# A nanobody against a RelE/StbE family toxin

The target was a RelE/StbE family mRNA interferase from Bdellovibrionota, the toxin of a type II toxin-antitoxin system.

Target sequence: MYAVDLSRVEKQLRKIPNEIVARLQRWARTVEEFGLPEARKVKGYHDEPLHGQRRGQRSIRLGIKWRAIYGESESDELIMVIVEEITPHDYRTK

Starting nanobody (119 residues, numbered sequentially rather than by an antibody scheme): QVQLVESGGGLVQAGGSLRLSCAASGSISSLNVMGWYRQAPGKQRELVAAIFIDGHAEYADSVKGRFTISRDNAKNTVYLQMNSLKPGDTAVYYCNLDNFSSGRWVYYWGQGTQVTVSS

The two are predicted to dock like this:
């Protein structure tokens, strides 16, 4: 069972374009309803692992310049998908 | 707690129009999305239209140009104006609210209202 925690990015959600918020919402809905493995099959999100200081985290693409960074935390029957940051920066070069 | 009350469905001839309404009550965040889904017999529930608090709207390709979603933020009410209806639009239409609370979007659904389009 999956849950998506957006509490760490709540202030950002009020400041980013509504179309980006909508894409994040749809991704979160897919994760909670179908799980991360199924959400990763959606090609448009380009879900990929991160490296360096963000090792263990992953990114999804929400638009040309927008990404969300997330990690996982598991206990018993629940996998928490924690959205750490929503950023206009490209982490692939780091 | 959030409650959703839909109205406006019914039977209409092809080419006709209907207007659906859905009023939300309870603890509703400003970071919400309201919308409409539909489910025809033997099919999966599909998105019809969604509208954000600022009036930005998204539509399924199958209804673009025929359906218009709107909202009254003071009443927490969402409307779906359905024009040029086709028999393929026959379905139960569900109001949906994605309410943002305590760091999550939480889904609420109406009981559904039947729309039947006869040829």
């Amino acid at each position: 069972m999956y849950a998506v925690d957006l509490s760490r990015v709540e202030k950002q959600l009020r400041k980013i374009p509504n179309e980006i918020v909508a894409r994040l919402q749809r991704w979160a809905r897919t994760v909670e309803e179908f799980g991360l493995p199924e959400a990763r099959k959606v090609k448009g999100y380009h879900d990929e692992p991160l490296h360096g200081q963000r090792r263990g985290q992953r990114s999804i693409r929400l638009g040309i310049k927008w990404r969300a960074i997330y990690g996982e935390s598991e206990s018993d029957e629940l996998i928490m998908v924690i959205v750490e940051e929503i950023t206009p920066h490209d982490y692939r070069t780091k | 707690q959030v409650q959703l009350v839909e109205s406006g469905g019914g039977l209409v001839q092809a080419g006709g129009s209907l207007r659906l309404s859905c009023a939300a009550s309870g603890s509703i965040s400003s970071l919400n999305v309201m919308g409409w889904y539909r489910q025809a017999p033997g099919k999966q529930r599909e998105l019809v239209a969604a509208i954000f608090i600022d009036g930005h709207a998204e539509y399924a390709d199958s209804v673009k140009g025929r359906f218009t979603i709107s909202r009254d933020n003071a009443k927490n009410t969402v409307y779906l104006q359905m024009n040029s209806l086709k028999p393929g639009d026959t379905a139960v239409y569900y109001c949906n609210l994605d309410n943002f609370s305590s760091g999550r979007w939480v889904y609420y659904w109406g009981q559904g209202t039947q729309v039947t389009v006869s040829s």

The site was largely helical. On the target, Leu6, Leu13, Val21 and Ala22 offered nonpolar surface among polar groups such as Glu10, Gln25, Arg26 and Arg29, with a strand ending at Asp5 alongside.

All complexes described here were modelled, and the outcomes are predictions drawn from them, not measurements. Each step made two swaps in the reference, the best binder up to that point, so neither swap could be judged alone.

## Step 1: D54L and G103R

Binder Asp54, in CDR2, hydrogen-bonded to target Asn18, while Gly103, in CDR3, paired its backbone with that of target Leu6. Predicted binding was essentially unchanged, and the starting design remained the reference. Leu54 rested against Asn18. Arg103 kept the backbone bond, touched target Ser7 and formed a salt bridge with target Asp5, perhaps gaining little because water competes for exposed charges.

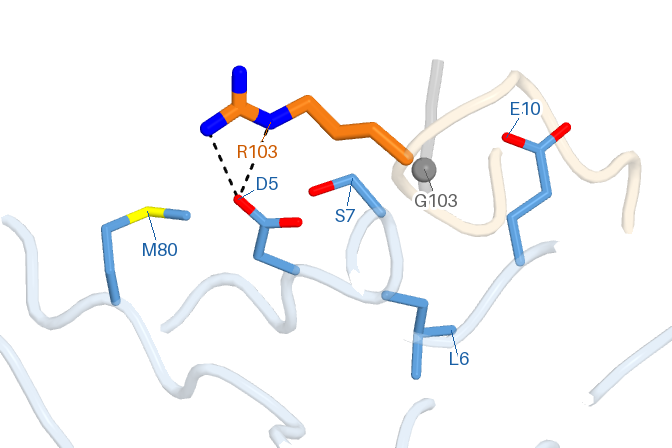
G103R near target Asp5, Leu6 and Ser7, with the old side chain gray, the new one orange and target residues blue. Only one of the repeated predictions is pictured each time, with dashes for its possible hydrogen bonds; the text follows the consensus of the predictions, so the two can differ.

## Step 2: F52I and D98Q

Phe52 in CDR2 lay against target Ala22. Asp98 in CDR3 made a hydrogen bond to target Gln25 and a salt bridge to target Arg29. The variant ranked worse and was dropped. It could not be placed reliably on the toxin, leaving open whether the missing ring or the missing charge mattered.

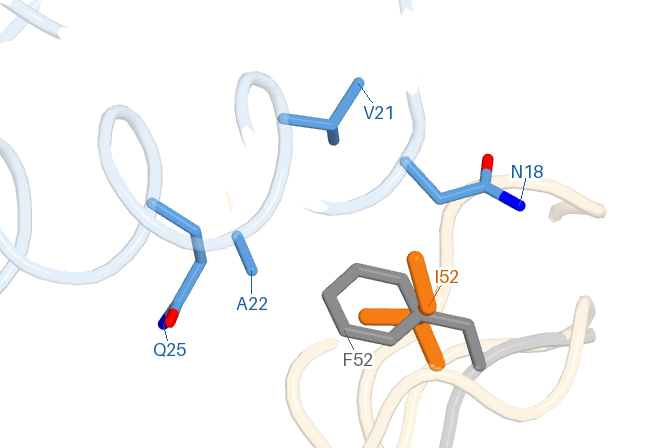
F52I beside target Asn18, Val21, Ala22 and Gln25.

## Step 3: S30P and F52W

Ser30 in CDR1 hydrogen-bonded to target Arg14, and binder Phe52 covered target Ala22. The predicted effect was negative, so neither swap was kept. The binding geometry was uncertain. Proline may have constrained the loop, or tryptophan may have been too bulky at position 52.

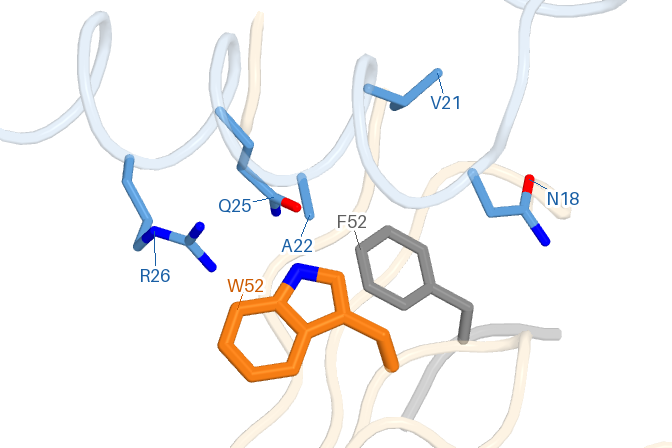
F52W among target Ala22, Gln25 and Arg26.

## Step 4: F52D and H56D

Two aspartates entered CDR2, replacing Phe52 on target Ala22 and His56, which grazed target Asn18 and Glu19. Predicted binding was greatly reduced, and the reference stood. No dependable complex emerged. Plausibly, a carboxylate was a poor partner for alanine's methyl group, and added negative charge was unwelcome near Glu19.

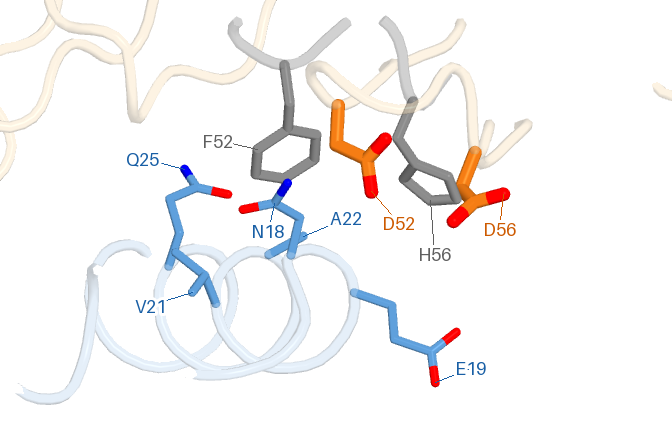
F52D and H56D with target Asn18, Glu19 and Ala22.

## Step 5: F100P and G103F

In CDR3, Phe100 sat against target Leu6, Glu10 and Leu13, and Gly103 bonded to the Leu6 backbone. This pair ranked far worse and was discarded. The model was too uncertain to show why, although proline would remove an aromatic ring from the target's leucines and could reshape the loop.

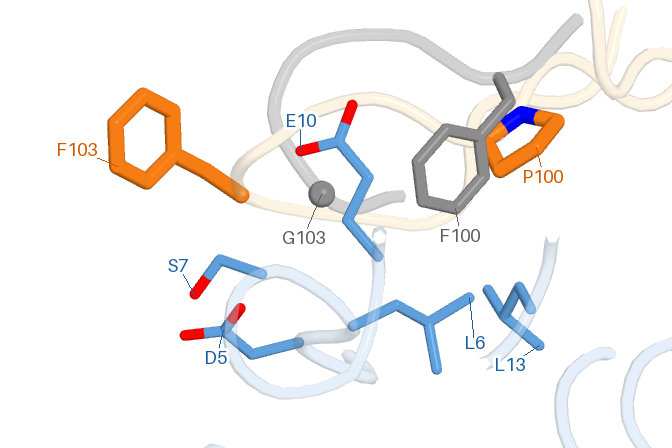
F100P and G103F near target Leu6, Glu10 and Leu13.

## Step 6: S30W and E58D

Both old residues made polar contacts: Ser30 in CDR1 with target Arg14, and Glu58 in CDR2 through a salt bridge with target Arg26. Predicted binding improved, and the variant became the reference.

Trp30 lay against target Leu13 and Arg14, while the shorter Asp58 lost the salt bridge and only brushed target Ala22. Binder Leu31 moved from Arg14 to target Val21, and binder Gly103 and Tyr107 gained hydrogen bonds to target Glu10 and Glu32, respectively. An indole can cover both a leucine and the aliphatic stem of an arginine, which may have contributed to the gain.

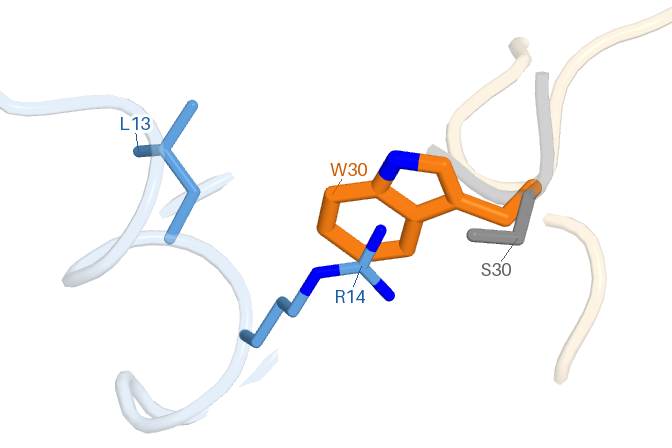
S30W beside target Leu13 and Arg14.

## Step 7: A50D and F100K

Charges replaced Ala50 in CDR2, which lightly touched target Arg26, and Phe100 in CDR3, whose ring lay by target Leu6. The swaps were predicted to weaken binding greatly and were not retained. No trustworthy arrangement was found. Opposite charges were near both positions, but any attraction may have been outweighed by the cost of shedding water and losing nonpolar contact.

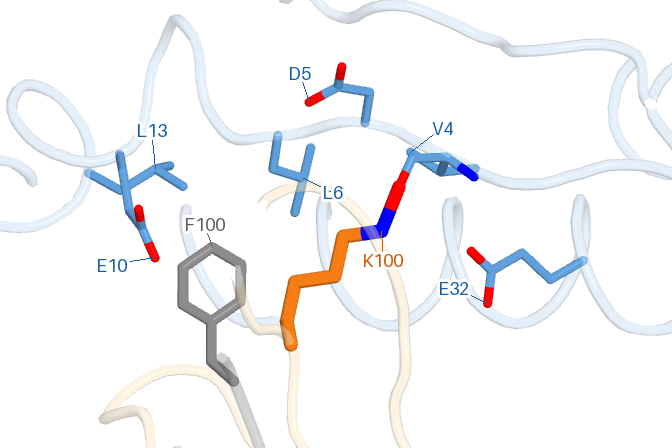
F100K among target Leu6, Glu10 and Leu13.

## Step 8: V33F and D98T

Val33 in CDR1 touched target Gln25, and Asp98 in CDR3 bonded to both Gln25 and target Arg29. The design ranked better, and both swaps were carried forward.

The nanobody shifted on the toxin. Phe33 reached Gln25 and Arg29, whereas Thr98 made no lasting contact. Binder Phe52 gained contact with target Gln25 and Arg26, and binder Ile53 with target Asn18. Broader packing along the helix apparently more than repaid the lost salt bridge.

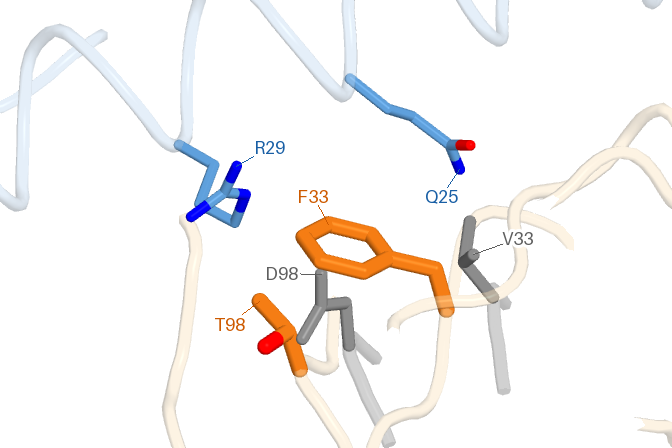
V33F and D98T with target Gln25 and Arg29.

## Step 9: A57H and R104I

Ala57 in CDR2 skimmed target Arg26, and Arg104 in CDR3 lay along target Asp5 and Met80. The predicted effect was strongly negative, leaving the reference in place. His57 had no consistent partner, and Ile104 only grazed target Val4. A short, branched side chain probably could not match arginine's reach or its charge near Asp5.

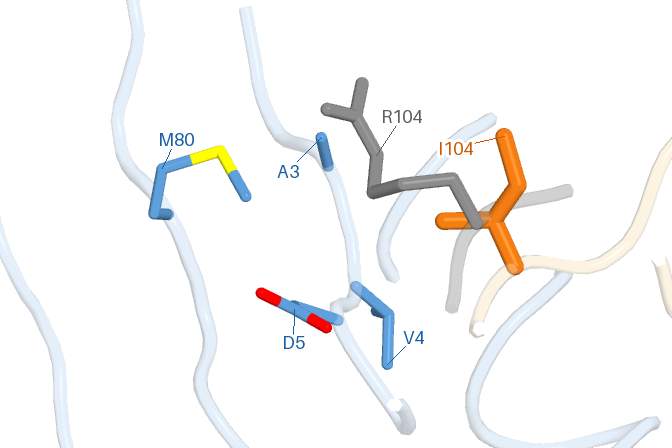
R104I near target Ala3, Val4, Asp5 and Met80.

## Step 10: F52D and F100L

Binder Phe52 now spanned target Ala22, Gln25 and Arg26, while binder Phe100 met target Leu6 and Glu10. The variant ranked far worse and was set aside. Asp52 touched only target Asn18, Leu100 kept only Glu10, and binder Phe33 and Ile53 lost helix contacts. Despite some new contacts elsewhere, the smaller side chains seemed unable to cover what the rings had covered.

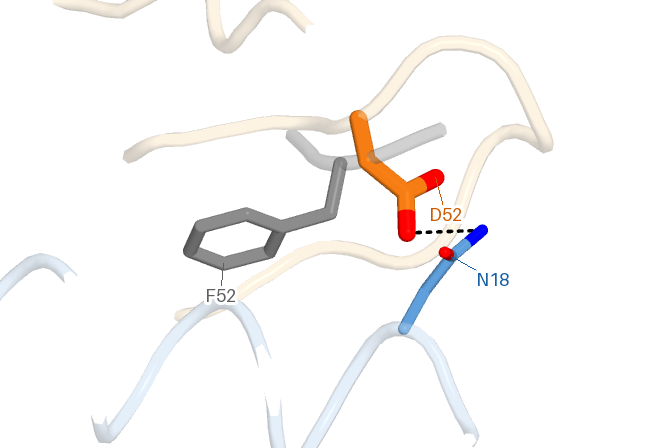
F52D beside target Asn18, with the old binder overlaid on the new pose.

## Step 11: F33L and F52N

Phe33 in CDR1 contacted target Gln25 and Arg29, next to the patch from Ala22 to Arg26 under binder Phe52. Predicted binding was sharply reduced, and both phenylalanines stayed. The variant had no well-defined placement. Flat rings may suit the long side chains of this helix better than leucine or asparagine does.

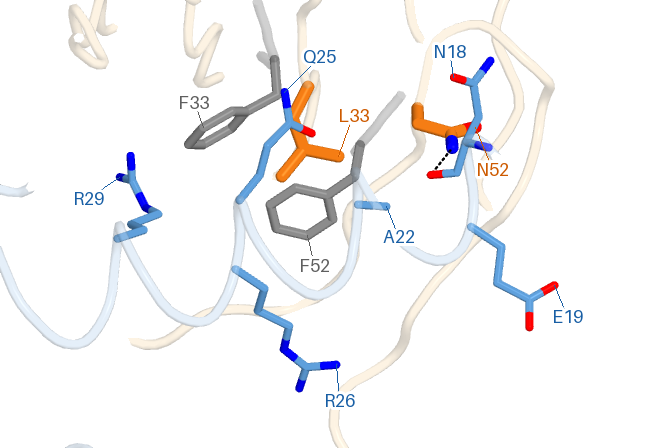
F33L and F52N with target Ala22, Gln25, Arg26 and Arg29.

## Step 12: L31E and G103T

Both positions bonded through their backbones, Leu31 in CDR1 to target Gln25 and Gly103 in CDR3 to target Leu6. The pair ranked far worse and was dropped. Glu31 preserved its bond. Thr103 touched target Ser7 but lost the Leu6 pairing, and binder Arg104 left target Asp5 and Met80. Since arginine had preserved that pairing in step 1, threonine's branching was a likelier problem than its size. The new charge at position 31 may also have cost something.

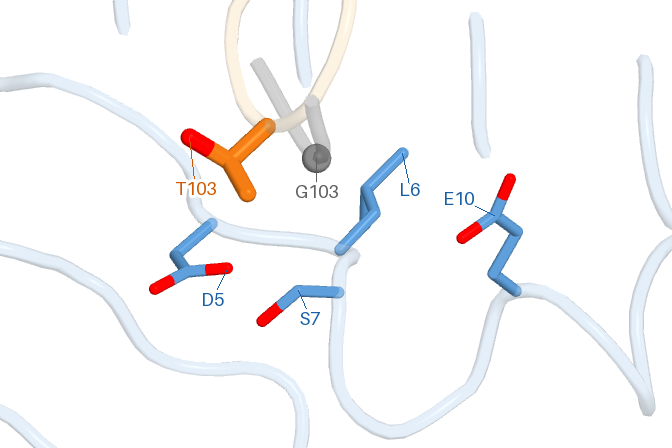
G103T near target Asp5, Leu6, Ser7 and Glu10.

## Step 13: A50G and S102R

Neither Ala50 in CDR2 nor Ser102 in CDR3 had a persistent contact with the toxin. The swaps were predicted to strengthen binding and entered the reference.

Gly50 still made no steady contact, and Arg102 only brushed target Ser7 and Glu10. Elsewhere, binder Tyr37 and Phe52 engaged target Arg29, while binder Phe33 lost target Gln25. The direct contacts did not explain the gain. Extra room near CDR2 or a loose attraction to Glu10 might have helped.

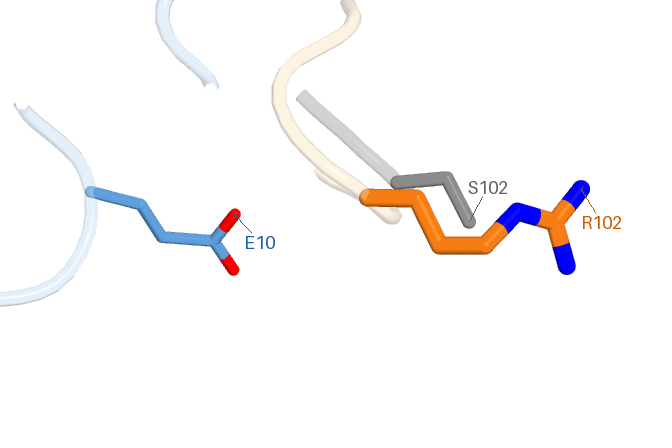
S102R with target Glu10.

## Step 14: I53V and N96D

Ile53 in CDR2 nestled among target Asn18, Val21, Ala22 and Gln25, with its backbone bonded to Gln25. Asn96 in CDR3 hydrogen-bonded to target Arg29. The predicted effect was large and negative, so the reference held.

Asp96 formed a salt bridge with Arg29, but Val53 had no stable contact, and binder Leu31 and Asn32 lost their links to Gln25. Valine is only one carbon smaller, which suggested either a very close fit at position 53 or a rearrangement driven by the new charge.

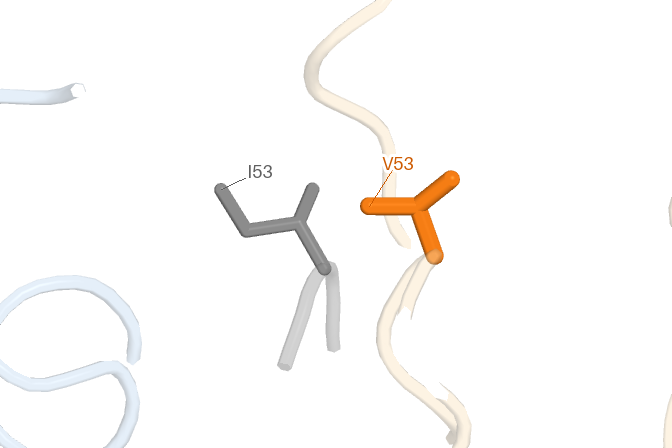
I53V, with the old binder overlaid on the new pose and no target residue near enough to draw.

## Step 15: F100Y and R102H

In CDR3, Phe100 contacted target Leu6, Glu10 and Leu13, while Arg102 lay at the fringe by target Ser7 and Glu10. Predicted binding was reduced, and the swaps were not kept. Tyr100 retained the ring's contacts and hydrogen-bonded to Glu10, but binder Gly103 lost its own bond there, and His102 found no regular partner. The hydroxyl may merely have traded one bond for another while histidine gave up positive charge.

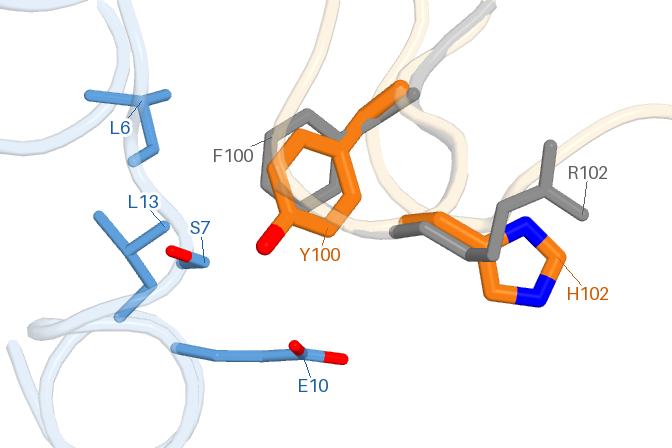
F100Y and R102H near target Leu6, Ser7, Glu10 and Leu13.

## Step 16: G103A and Y107F

These CDR3 swaps added a methyl to Gly103, whose backbone bonded to target Leu6 and Glu10, and removed the hydroxyl of Tyr107, a partner of target Glu32. The design ranked far worse and was discarded. Without a reliable complex, a disturbed backbone could not be distinguished from a missing hydrogen bond as the cause.

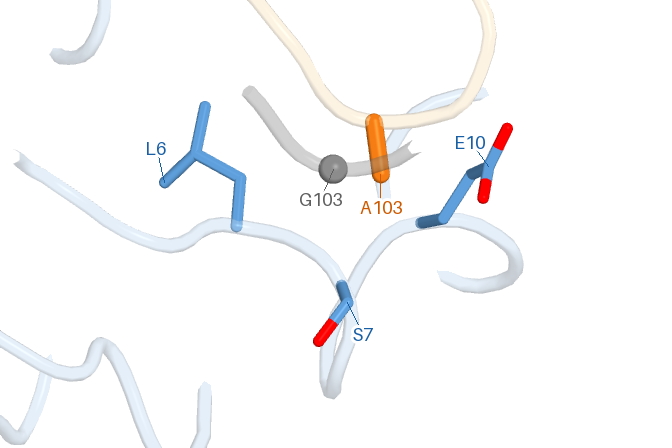
G103A beside target Leu6, Ser7 and Glu10.

## Step 17: F52R and D54T

In CDR2, Phe52 lay across target Gln25, Arg26 and Arg29, and Asp54 touched target Ala22 and formed a salt bridge with Arg26. Binding was predicted to weaken greatly, and the reference was retained. The nanobody shifted, bringing Arg52 to target Asn18, Glu19 and Ala22, and Thr54 to Asn18. Repulsion from the target's arginines, together with the lost salt bridge, plausibly drove the move.

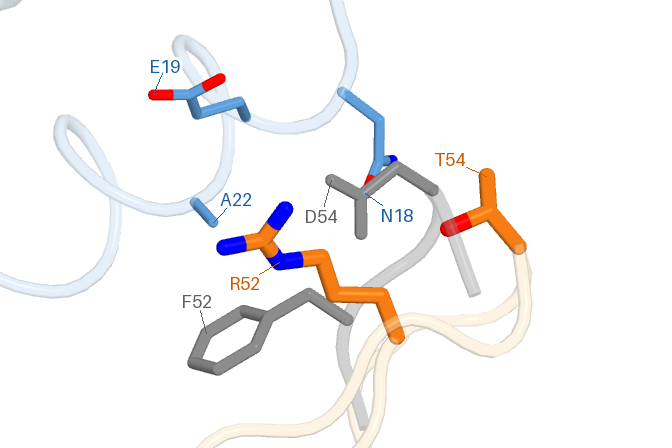
F52R and D54T near target Asn18, Glu19 and Ala22, with the old binder overlaid on the new pose.

## The design with S30W, V33F, A50G, E58D, D98T and S102R

The best design came from step 13 and included the swaps of steps 6 and 8. It ranked far better than the start, and its interface was predicted with confidence.

Final sequence: QVQLVESGGGLVQAGGSLRLSCAASGSISWLNFMGWYRQAPGKQRELVAGIFIDGHADYADSVKGRFTISRDNAKNTVYLQMNSLKPGDTAVYYCNLTNFSRGRWVYYWGQGTQVTVSS

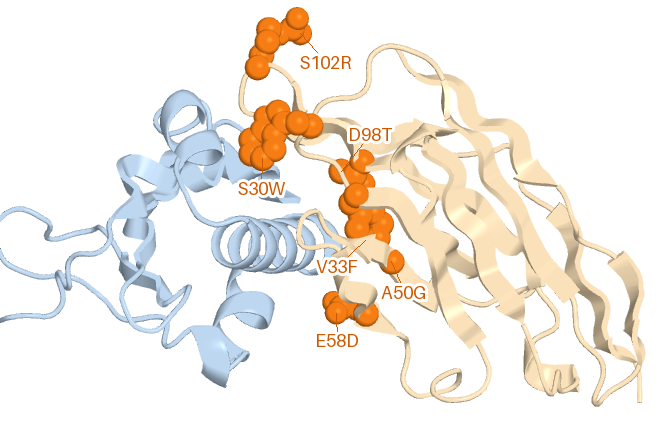
The whole final complex, with the target pale blue, the binder pale orange and the side chains that differ from the start as orange spheres.

## What the predictions favored

The predictions favored broad aromatic and aliphatic packing edged with polar bonds. Binder Trp30 covered target Leu13 and Arg14, and binder Phe100 covered target Leu6, Glu10 and Leu13. Rings at binder positions 33 and 52 together covered target Gln25, Arg26 and Arg29, with binder Ile53 fitted against target Val21 and Ala22. Binder Trp105, never varied, bridged target Leu6 and that helix.

Around this core, the favored binder had acids at 54 and 58 facing target Arg26, neutral hydrogen-bonding groups at 37, 96 and 98 around target Arg29, and Tyr107 bonded to target Glu32. Its Gly103 paired with the target's Leu6 backbone, and its long Arg104 reached target Asp5 and Met80.

The predictions argued against replacing binder Phe52 or Phe100, especially with charged residues, since every variant that did so ranked worse. With less evidence, they also disfavored shortening Ile53 or Arg104 and disrupting the backbone bond at 103. Because swaps came in pairs, these assignments remained inferences. A new salt bridge or hydrogen bond did not ensure better predicted binding, whereas two of the gains gave up a salt bridge while adding aromatic contact.